Student: Which surface of the target, a tautomerase from Pseudomonadota, does this 68-residue minibinder cover?

The target sequence is: MFKMMDCRVKPGNDNGRSTTSRERRMPEITVSMAEGRTDEQKAGMMRDITQALVKNLGVDADAVVIQINEAPLRHKMKGGKTFVERAAAAKK

The starting binder is: SNYKIVNNAEDAEDGDNVIELKVRFYYSRHDKVLSLFLDLLLKTGRPFTIEVFPSEDGTIVELRIKVY

Predicted structure:
């Protein structure tokens, strides 16, 4: 599990790492979606987000980390039904 | 403070086309990051919601975005 909330910089330890290391960790972006989109669609989306952050926040593109998490519909469940089952019900 | 932005998503349902984004950033950039993602989402033309969750100590903000 992530424990980044307790990461703090102490006053006596600001030598050489304080500014660039912190900026390189943010923004952090996770994208969750079902399978089915093409690699080109996914890369295009991540590229667009990165460029927008660079332009508007002035962050280095290397500081922007984006991760896509895909799940097969048969491996996601809500309310005791898989997303395959839920999609079939919504079609009715 | 927590709040939610809804754009044409009151009848939207979670389905196989929903994209969820979690965006974590320093609170000092809150207005710029929120404005940026709002602009990006409006360009999609799709219904969306944005929920804003500050961390307990207020230094980090997480946006939870759904695009329908």
């Amino acid at each position: 599990m992530f424990k980044m909330m307790d990461c703090r910089v102490k006053p006596g330890n600001d030598n050489g790492r304080s500014t660039t290391s912190r900026e390189r960790r943010m923004p952090e972006i996770t994208v969750s979606m079902a399978e089915g989109r093409t690699d080109e669609q996914k890369a295009g989306m991540m590229r667009d987000i990165t460029q927008a952050l660079v332009k508007n926040l002035g962050v280095d593109a290397d500081a922007v980390v984006i991760q896509i998490n895909e799940a097969p519909l048969r491996h996601k469940m809500k309310g005791g039904k898989t997303f395959v089952e839920r999609a079939a019900a919504a079609k009715k | 403070s927590n709040y939610k932005i809804v754009n044409n998503a009151e009848d939207a349902e979670d389905g196989d086309n929903v994209i969820e984004l979690k965006v974590r950033f320093y609170y000092s950039r809150h207005d710029k990051v929120l404005s940026l993602f709002l602009d990006l989402l409006l360009k999609t033309g799709r219904p969306f919601t944005i929920e804003v969750f500050p961390s307990e100590d207020g230094t980090i903000v997480e946006l939870r975005i759904k695009v329908y």

Tutor: It covers the edge of a β-strand, a neighbouring helix and nearby loops. Every structure and binding effect we discuss is computed, not measured. Residues belong to the binder unless I assign them to the target.

Student: Val23, in the binder's second strand, rests against target Ile29. Is Val23→Arg predicted to bind better, worse or the same?

Tutor: Far worse. No reliable bound arrangement emerges, probably because a long, charged side chain suits this hydrophobic contact poorly. The start remains the parent sequence, which changes only when a variant improves on it.

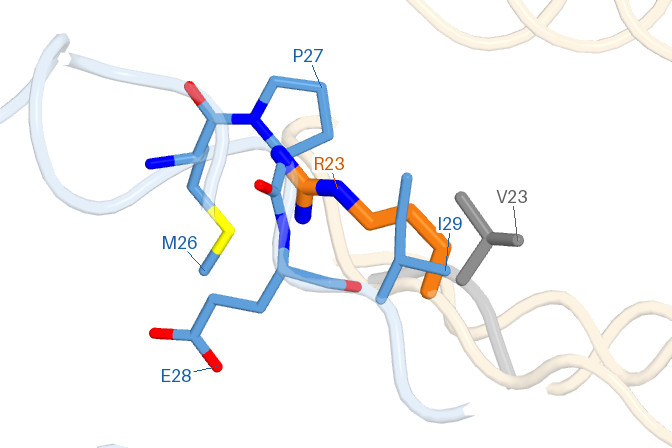
Val23→Arg on the parent's pose near target Met26, Pro27, Glu28 and Ile29, with the old side chain gray, the new orange and target residues blue. In every panel, a dashed line is a polar contact in that particular model; the description keeps to bonds found in a majority of the models.

Student: Lys22 shares a backbone hydrogen bond with target Thr30. Would Lys22→Arg make a poorer binder?

Tutor: No, it is predicted to be about as good. The binder shifts but keeps that bond, which needs no particular side chain.

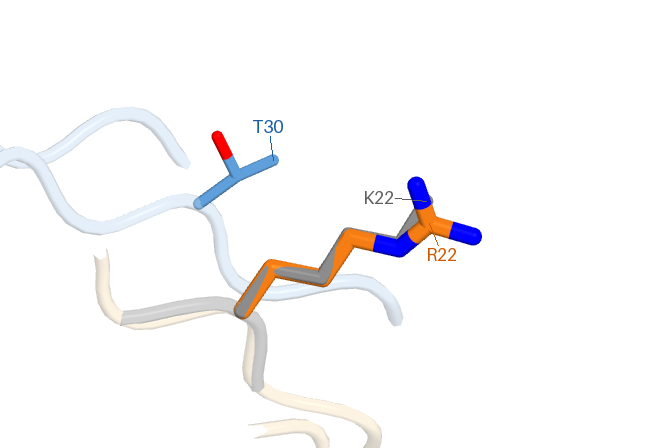
Lys22→Arg beside target Thr30, overlaid on the new pose.

Student: Asp14 grazes target Lys78, and Phe25 lies against target Pro27. Changing both along with Lys22, does Asp14→Ala/Lys22→Met/Phe25→Ile make a better or worse binder?

Tutor: Neither; predicted binding stays comparable. Ala14 has no lasting contact, Met22 keeps the backbone bond, and Ile25 meets target Met26 and Pro27. In the shifted pose, Asp16 forms salt bridges with target Lys78 and Arg86. An aromatic ring seems dispensable at position 25.

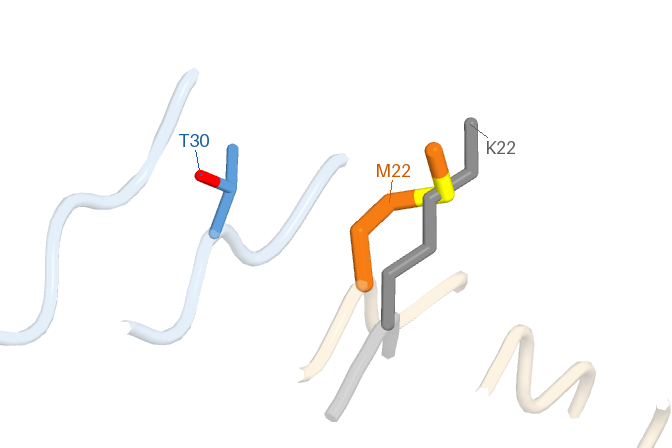
Lys22→Met beside target Thr30.

Student: Leu21, in the second strand, sits against target Val31. Does Leu21→Arg help, hurt or do neither?

Tutor: It hurts predicted binding badly, leaving no convincing complex. The likely cause is the cost of burying a charge where leucine makes a nonpolar contact.

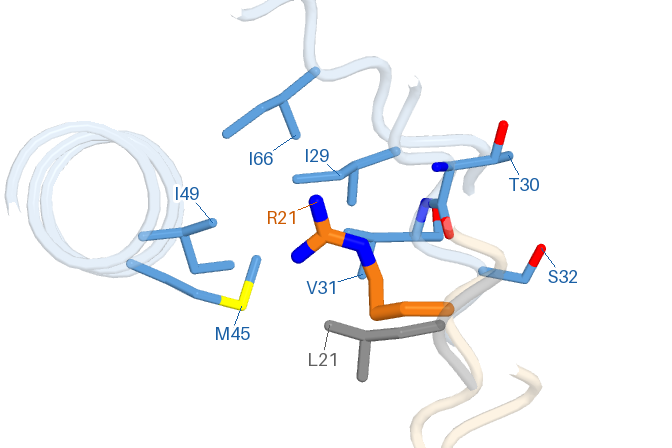
Leu21→Arg on the parent's pose, among target Ile29, Val31, Met45, Ile49 and Ile66.

Student: Loop residue Gly45 has no lasting target contact. How would you characterise Gly45→Lys?

Tutor: Neutral: modelled binding is essentially unaltered. Lysine finds no partner either, presumably because it lies too far away.

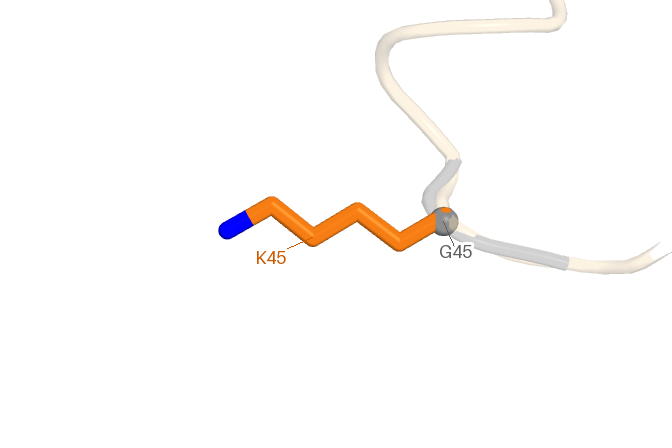
Gly45→Lys overlaid on the new pose, with no target residue close enough to draw.

Student: Ile19 leans on target Arg37, Glu20 pairs backbones with target Ser32, and helix residue Phe37 brushes target Ile29, Ile49 and Leu53. Is Ile19→Phe/Glu20→Asn/Phe37→Tyr stronger or weaker?

Tutor: Far weaker in the prediction, with no dependable placement. A bulkier residue 19 or a hydroxyl facing nonpolar groups could be responsible, as could asparagine's poorer fit to strands. The effects cannot be separated.

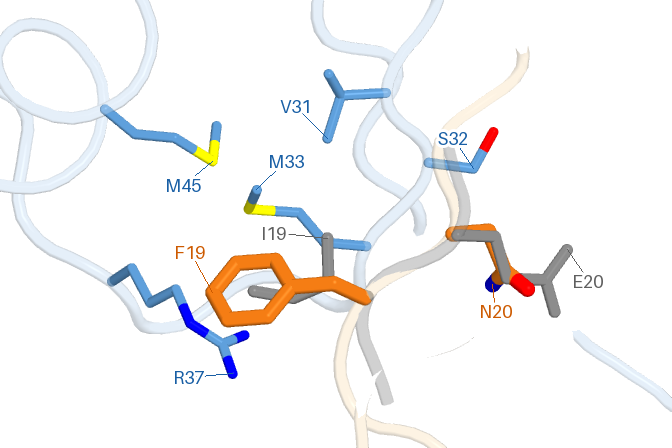
Ile19→Phe/Glu20→Asn on the parent's pose, near target Ser32, Met33 and Arg37.

Student: Leu36, on the binder's helix, contacts target Ala52, Leu53 and Asn56. Is Leu36→Ala better, worse or the same?

Tutor: Better, by prediction, and this variant becomes the parent sequence. Alanine still touches target Ala52 and Asn56, though not Leu53. The binder shifts, bringing Lys32 against target Asn56 and Asp16 into a salt bridge with target Arg86. The smaller side chain may let the two helices settle together more comfortably.

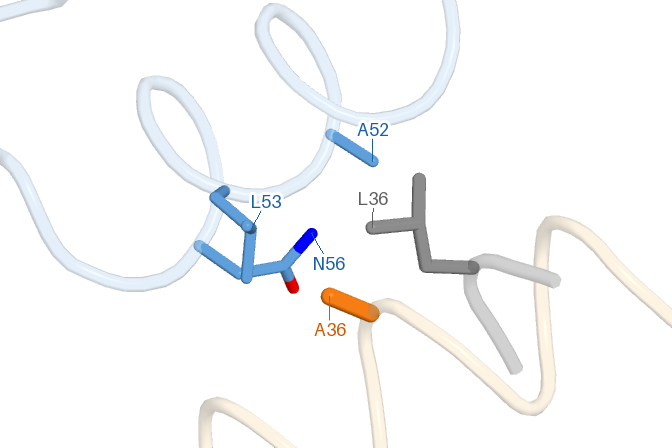
Leu36→Ala facing target Ala52, Leu53 and Asn56.

Student: Now Asp14 makes a backbone hydrogen bond to target Lys78, Tyr26 touches target Glu23 and Met26, and Tyr27 has no steady partner. Would Asp14→Gln/Tyr26→Gly/Tyr27→Val bind more poorly?

Tutor: No, it is expected to do about as well. Gln14 skims target Lys78 and Arg86, Val27 skims target Glu23, and Gly26 pairs backbones with target Arg25. With the binder repositioned, Arg24 loses its salt bridge to target Glu28, so gains and losses may cancel.

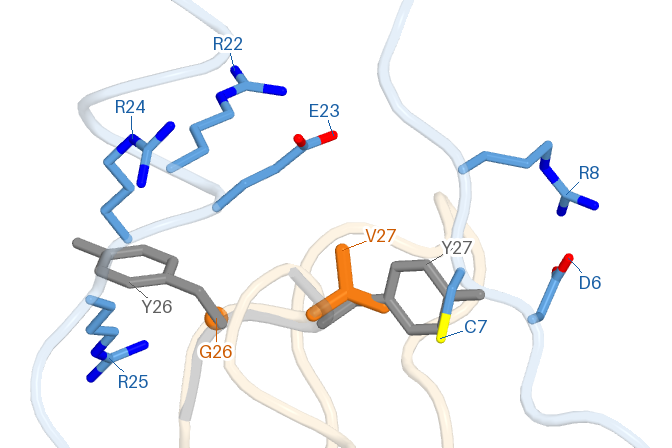
Tyr26→Gly/Tyr27→Val overlaid on the new pose, near target Glu23, Arg24 and Arg25.

Student: Tyr3 has no steady partner, Val23 meets target Ile29, and Lys32 meets target Asn56 and Leu57. Does Tyr3→Lys/Val23→Tyr/Lys32→Trp make a better or worse binder?

Tutor: A worse one, as modelled. Lys3 stays free, Tyr23 still meets target Ile29, and Trp32 retains only target Leu57. The pose shifts, and Asn17 loses its backbone bond to target Arg37. The two large rings may crowd the interface, though neither is isolated here.

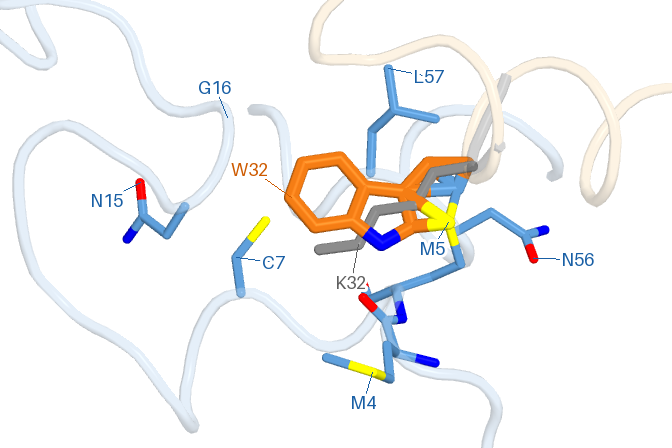
Lys32→Trp overlaid on the new pose, near target Asn56 and Leu57.

Student: Ile19 contacts target Met33 and Arg37, Val23 contacts target Ile29, and Gly58 is unengaged. How does Ile19→Thr/Val23→Asn/Gly58→Phe rate?

Tutor: It hurts greatly, with no credible complex predicted. Making two hydrophobic strand residues polar is a plausible cause, although replacing the loop glycine could also strain the fold.

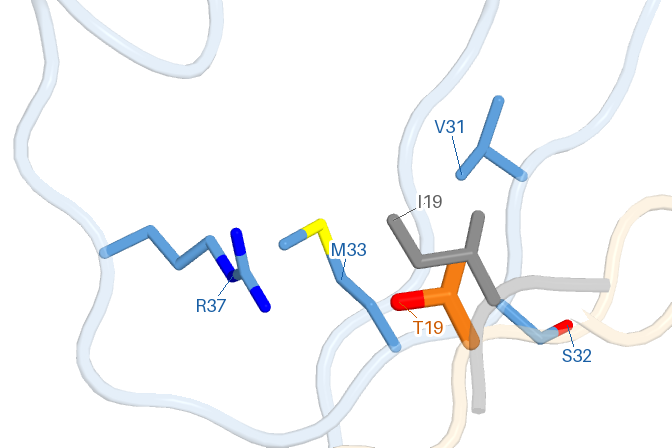
Ile19→Thr near target Val31, Ser32, Met33 and Arg37.

Student: Tyr3 and Glu10 lack steady contacts, while Arg46 sits near the like charge of target Arg37. What is the effect of Tyr3→Phe/Glu10→Asp/Arg46→Lys?

Tutor: Neutral for computed binding. None of the new loop residues engages the target, and Lys32 leaves target Asn56. These conservative swaps probably change too little to matter.

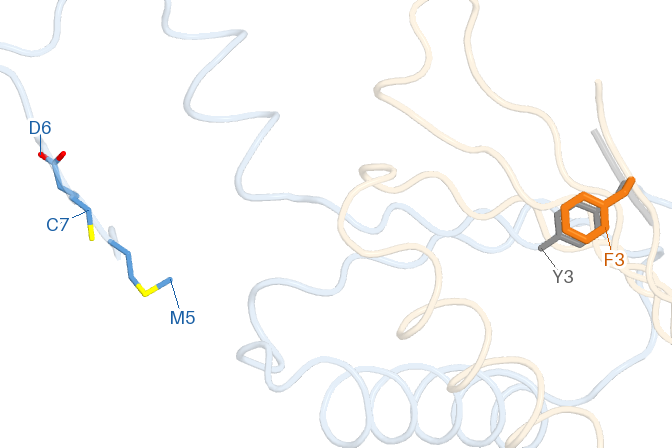
Tyr3→Phe near target Met5, Asp6 and Cys7.

Student: Ile5 and Leu42 are unengaged, and Tyr26 lies against target Glu23 and Met26. Is Ile5→Pro/Tyr26→Ser/Leu42→Arg stronger or weaker?

Tutor: Neither; it is predicted to be on par. Ser26 keeps target Glu23, and a shift brings Pro5 to target Gly36 and Arg37, and Tyr3 to target Arg37, Met45 and Asp48. Why these additions bring no gain is unclear.

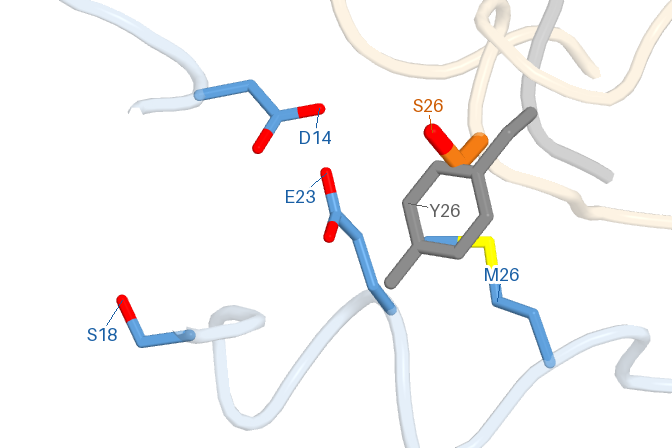
Tyr26→Ser near target Glu23 and Met26.

Student: Loop residue Asp16 touches target Phe83 and forms a salt bridge with target Arg86. Is Asp16→Pro better, worse or the same?

Tutor: About the same in the prediction. Proline nestles against target Leu73 and Phe83, while Asp14 loses its bond to target Lys78. Nonpolar packing may offset the lost polar contacts.

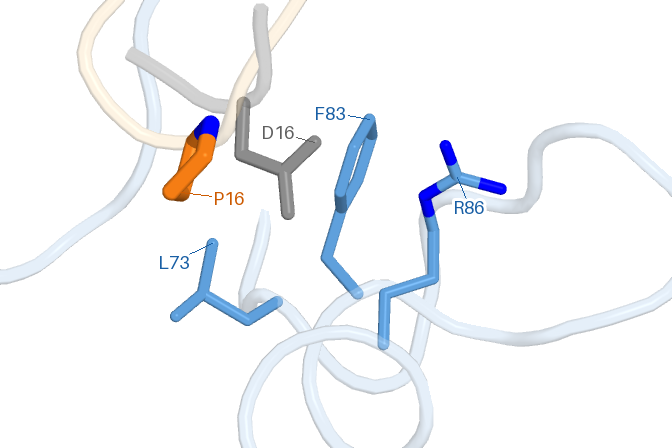
Asp16→Pro beside target Leu73, Phe83 and Arg86.

Student: Val6 and His30 have no steady partners, and Asp39 just reaches target Asn56. Would Val6→Leu/His30→Ile/Asp39→Lys make a poorer binder?

Tutor: No, about as good, as modelled. Leu6 reaches target Met45 in a shifted pose, Ile30 stays free, and Lys39 grazes target Asn56. Asn7 replaces Asn17 in bonding to target Arg37, suggesting an even exchange.

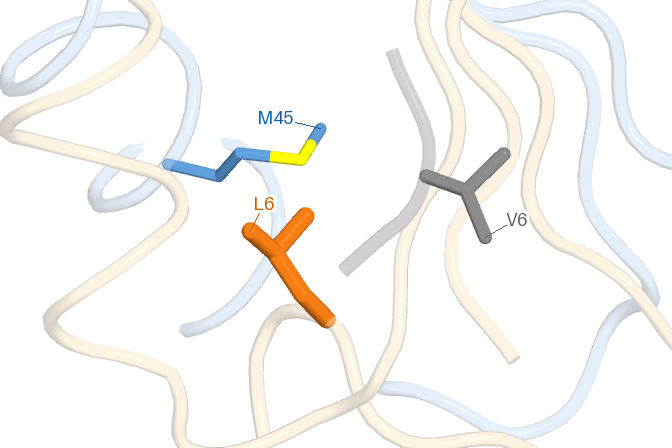
Val6→Leu beside target Met45, overlaid on the new pose.

Student: Tyr3 is free, Leu21 contacts target Val31, and Tyr26 contacts target Glu23 and Met26. Does Tyr3→Thr/Leu21→Gln/Tyr26→Asn bind better or worse?

Tutor: Far worse, by prediction, with no trustworthy pose. I suspect polar Gln21, since arginine there is also damaging, whereas positions 3 and 26 tolerate other replacements.

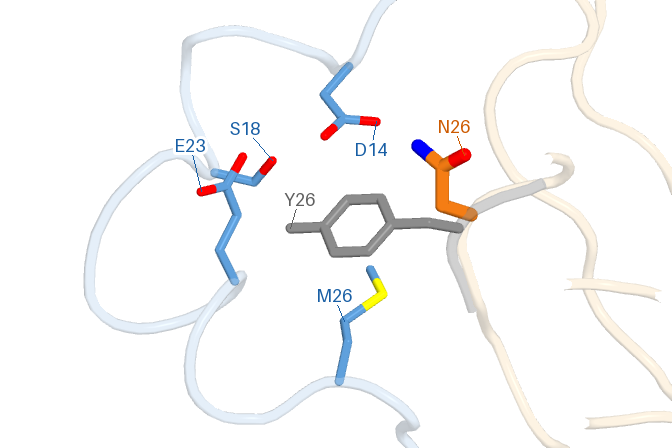
Tyr26→Asn on the parent's pose, near target Glu23 and Met26.

Student: Lys22 still pairs backbones with target Thr30. What does Lys22→Arg do with Ala36 present?

Tutor: Predicted binding is again about unchanged. Tyr26 loses target Glu23, but the backbone bond persists, and that is probably this position's main contribution.

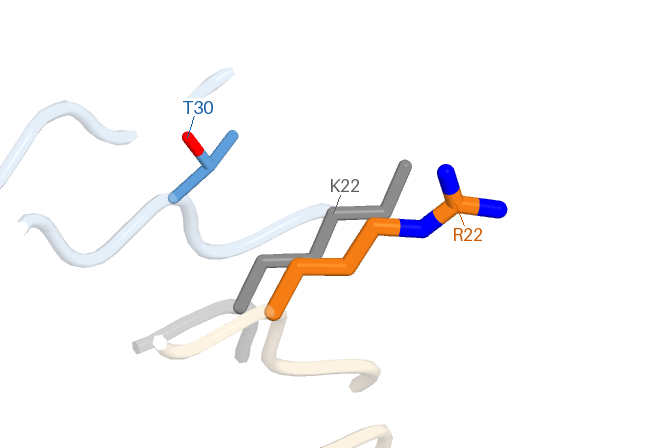
Lys22→Arg beside target Thr30.

Student: Tyr27, just beyond the second strand, has no lasting contact. Is Tyr27→Met stronger or weaker?

Tutor: Neither, as computed. The binder moves, but methionine is equally unengaged, so this side chain seems to matter little.

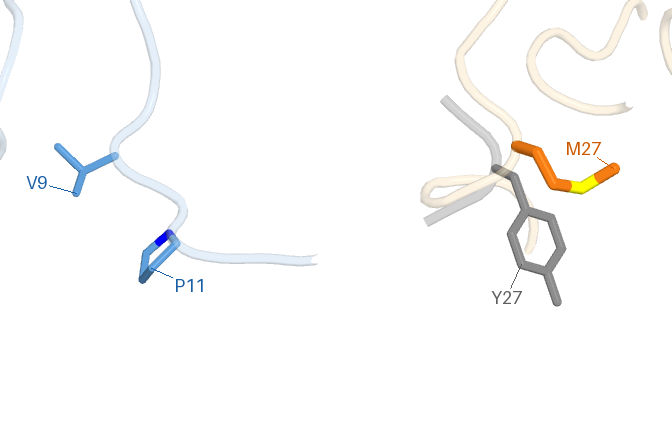
Tyr27→Met near target Val9 and Pro11.

Student: Asn7, like Tyr27, is free, while loop residue Arg29 rests on target Leu57. Is Asn7→Tyr/Tyr27→Trp/Arg29→Leu better, worse or the same?

Tutor: Predicted to be about the same. The pose shifts, Leu29 only brushes target Leu57, and neither ring finds a steady partner. Added hydrophobic surface apparently offers little without something to cover.

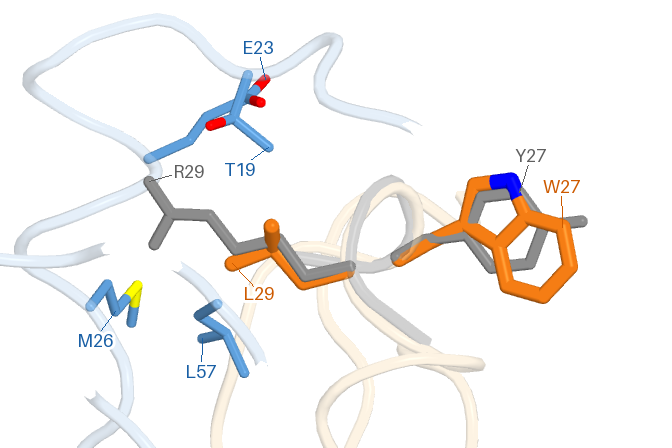
Arg29→Leu/Tyr27→Trp overlaid on the new pose, near target Thr19, Glu23, Met26 and Leu57.

Student: Asp16 contacts target Phe83 and Arg86, Val18 grazes target Ser32 and Met33, and Arg29 meets target Leu57. Would Asp16→Pro/Val18→Thr/Arg29→Asp make a poorer binder?

Tutor: No, a better one by prediction, so all three edits are kept. Pro16 lies against target Leu73 and Phe83, Thr18 adds a light touch on target Lys76, and Asp29 retains target Leu57. Glu13 gains a salt bridge to target Lys78 and Arg24 reaches target Met26, while Asn17 loses its bond to target Arg37. Proline alone is neutral, so the gain probably involves one or both other edits, perhaps together with it.

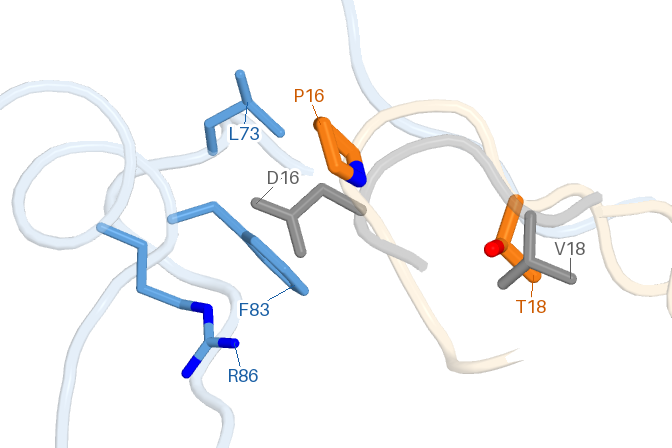
Asp16→Pro/Val18→Thr near target Leu73, Phe83 and Arg86.

Student: Which design is best overall?

Tutor: The one carrying Asp16→Pro/Val18→Thr/Arg29→Asp/Leu36→Ala, which is predicted to bind far better than the start.

Its sequence is: SNYKIVNNAEDAEDGPNTIELKVRFYYSDHDKVLSAFLDLLLKTGRPFTIEVFPSEDGTIVELRIKVY

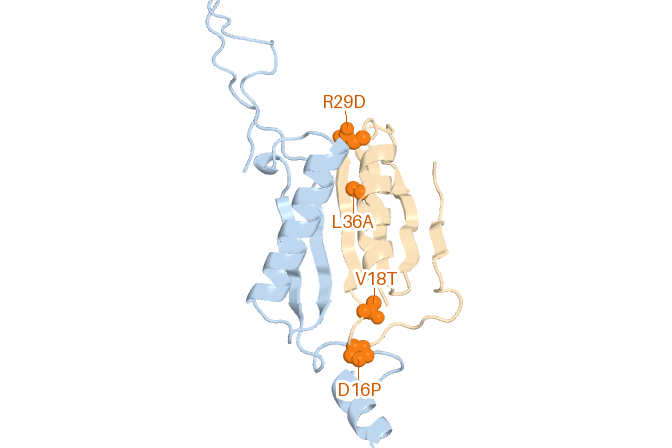
The final complex, with the target pale blue, the binder pale orange and side chains that differ from the start as orange spheres.

Student: What does this target want from a binder?

Tutor: The predictions favor a strand whose backbone at positions 20, 22 and 24 pairs with target Ser32, Thr30 and Glu28, with latitude in the side chain at 22. Alternating with these, they favor modest hydrophobic residues: Ile19, Leu21 and Val23, facing target Arg37, Val31 and Ile29. Avoid arginine at 21 or 23. Other polar residues or large rings along that face also look risky, though the evidence comes from combined edits.

On the helix, they favor alanine over leucine at 36, with Val33, Phe37 and Leu40 covering the target's helix around Ile49, Ala52, Leu53 and Leu57. In the loops, Pro16, Thr18 and Asp29 are favored as a set, while positions 26 and 27 accept varied side chains with little predicted effect.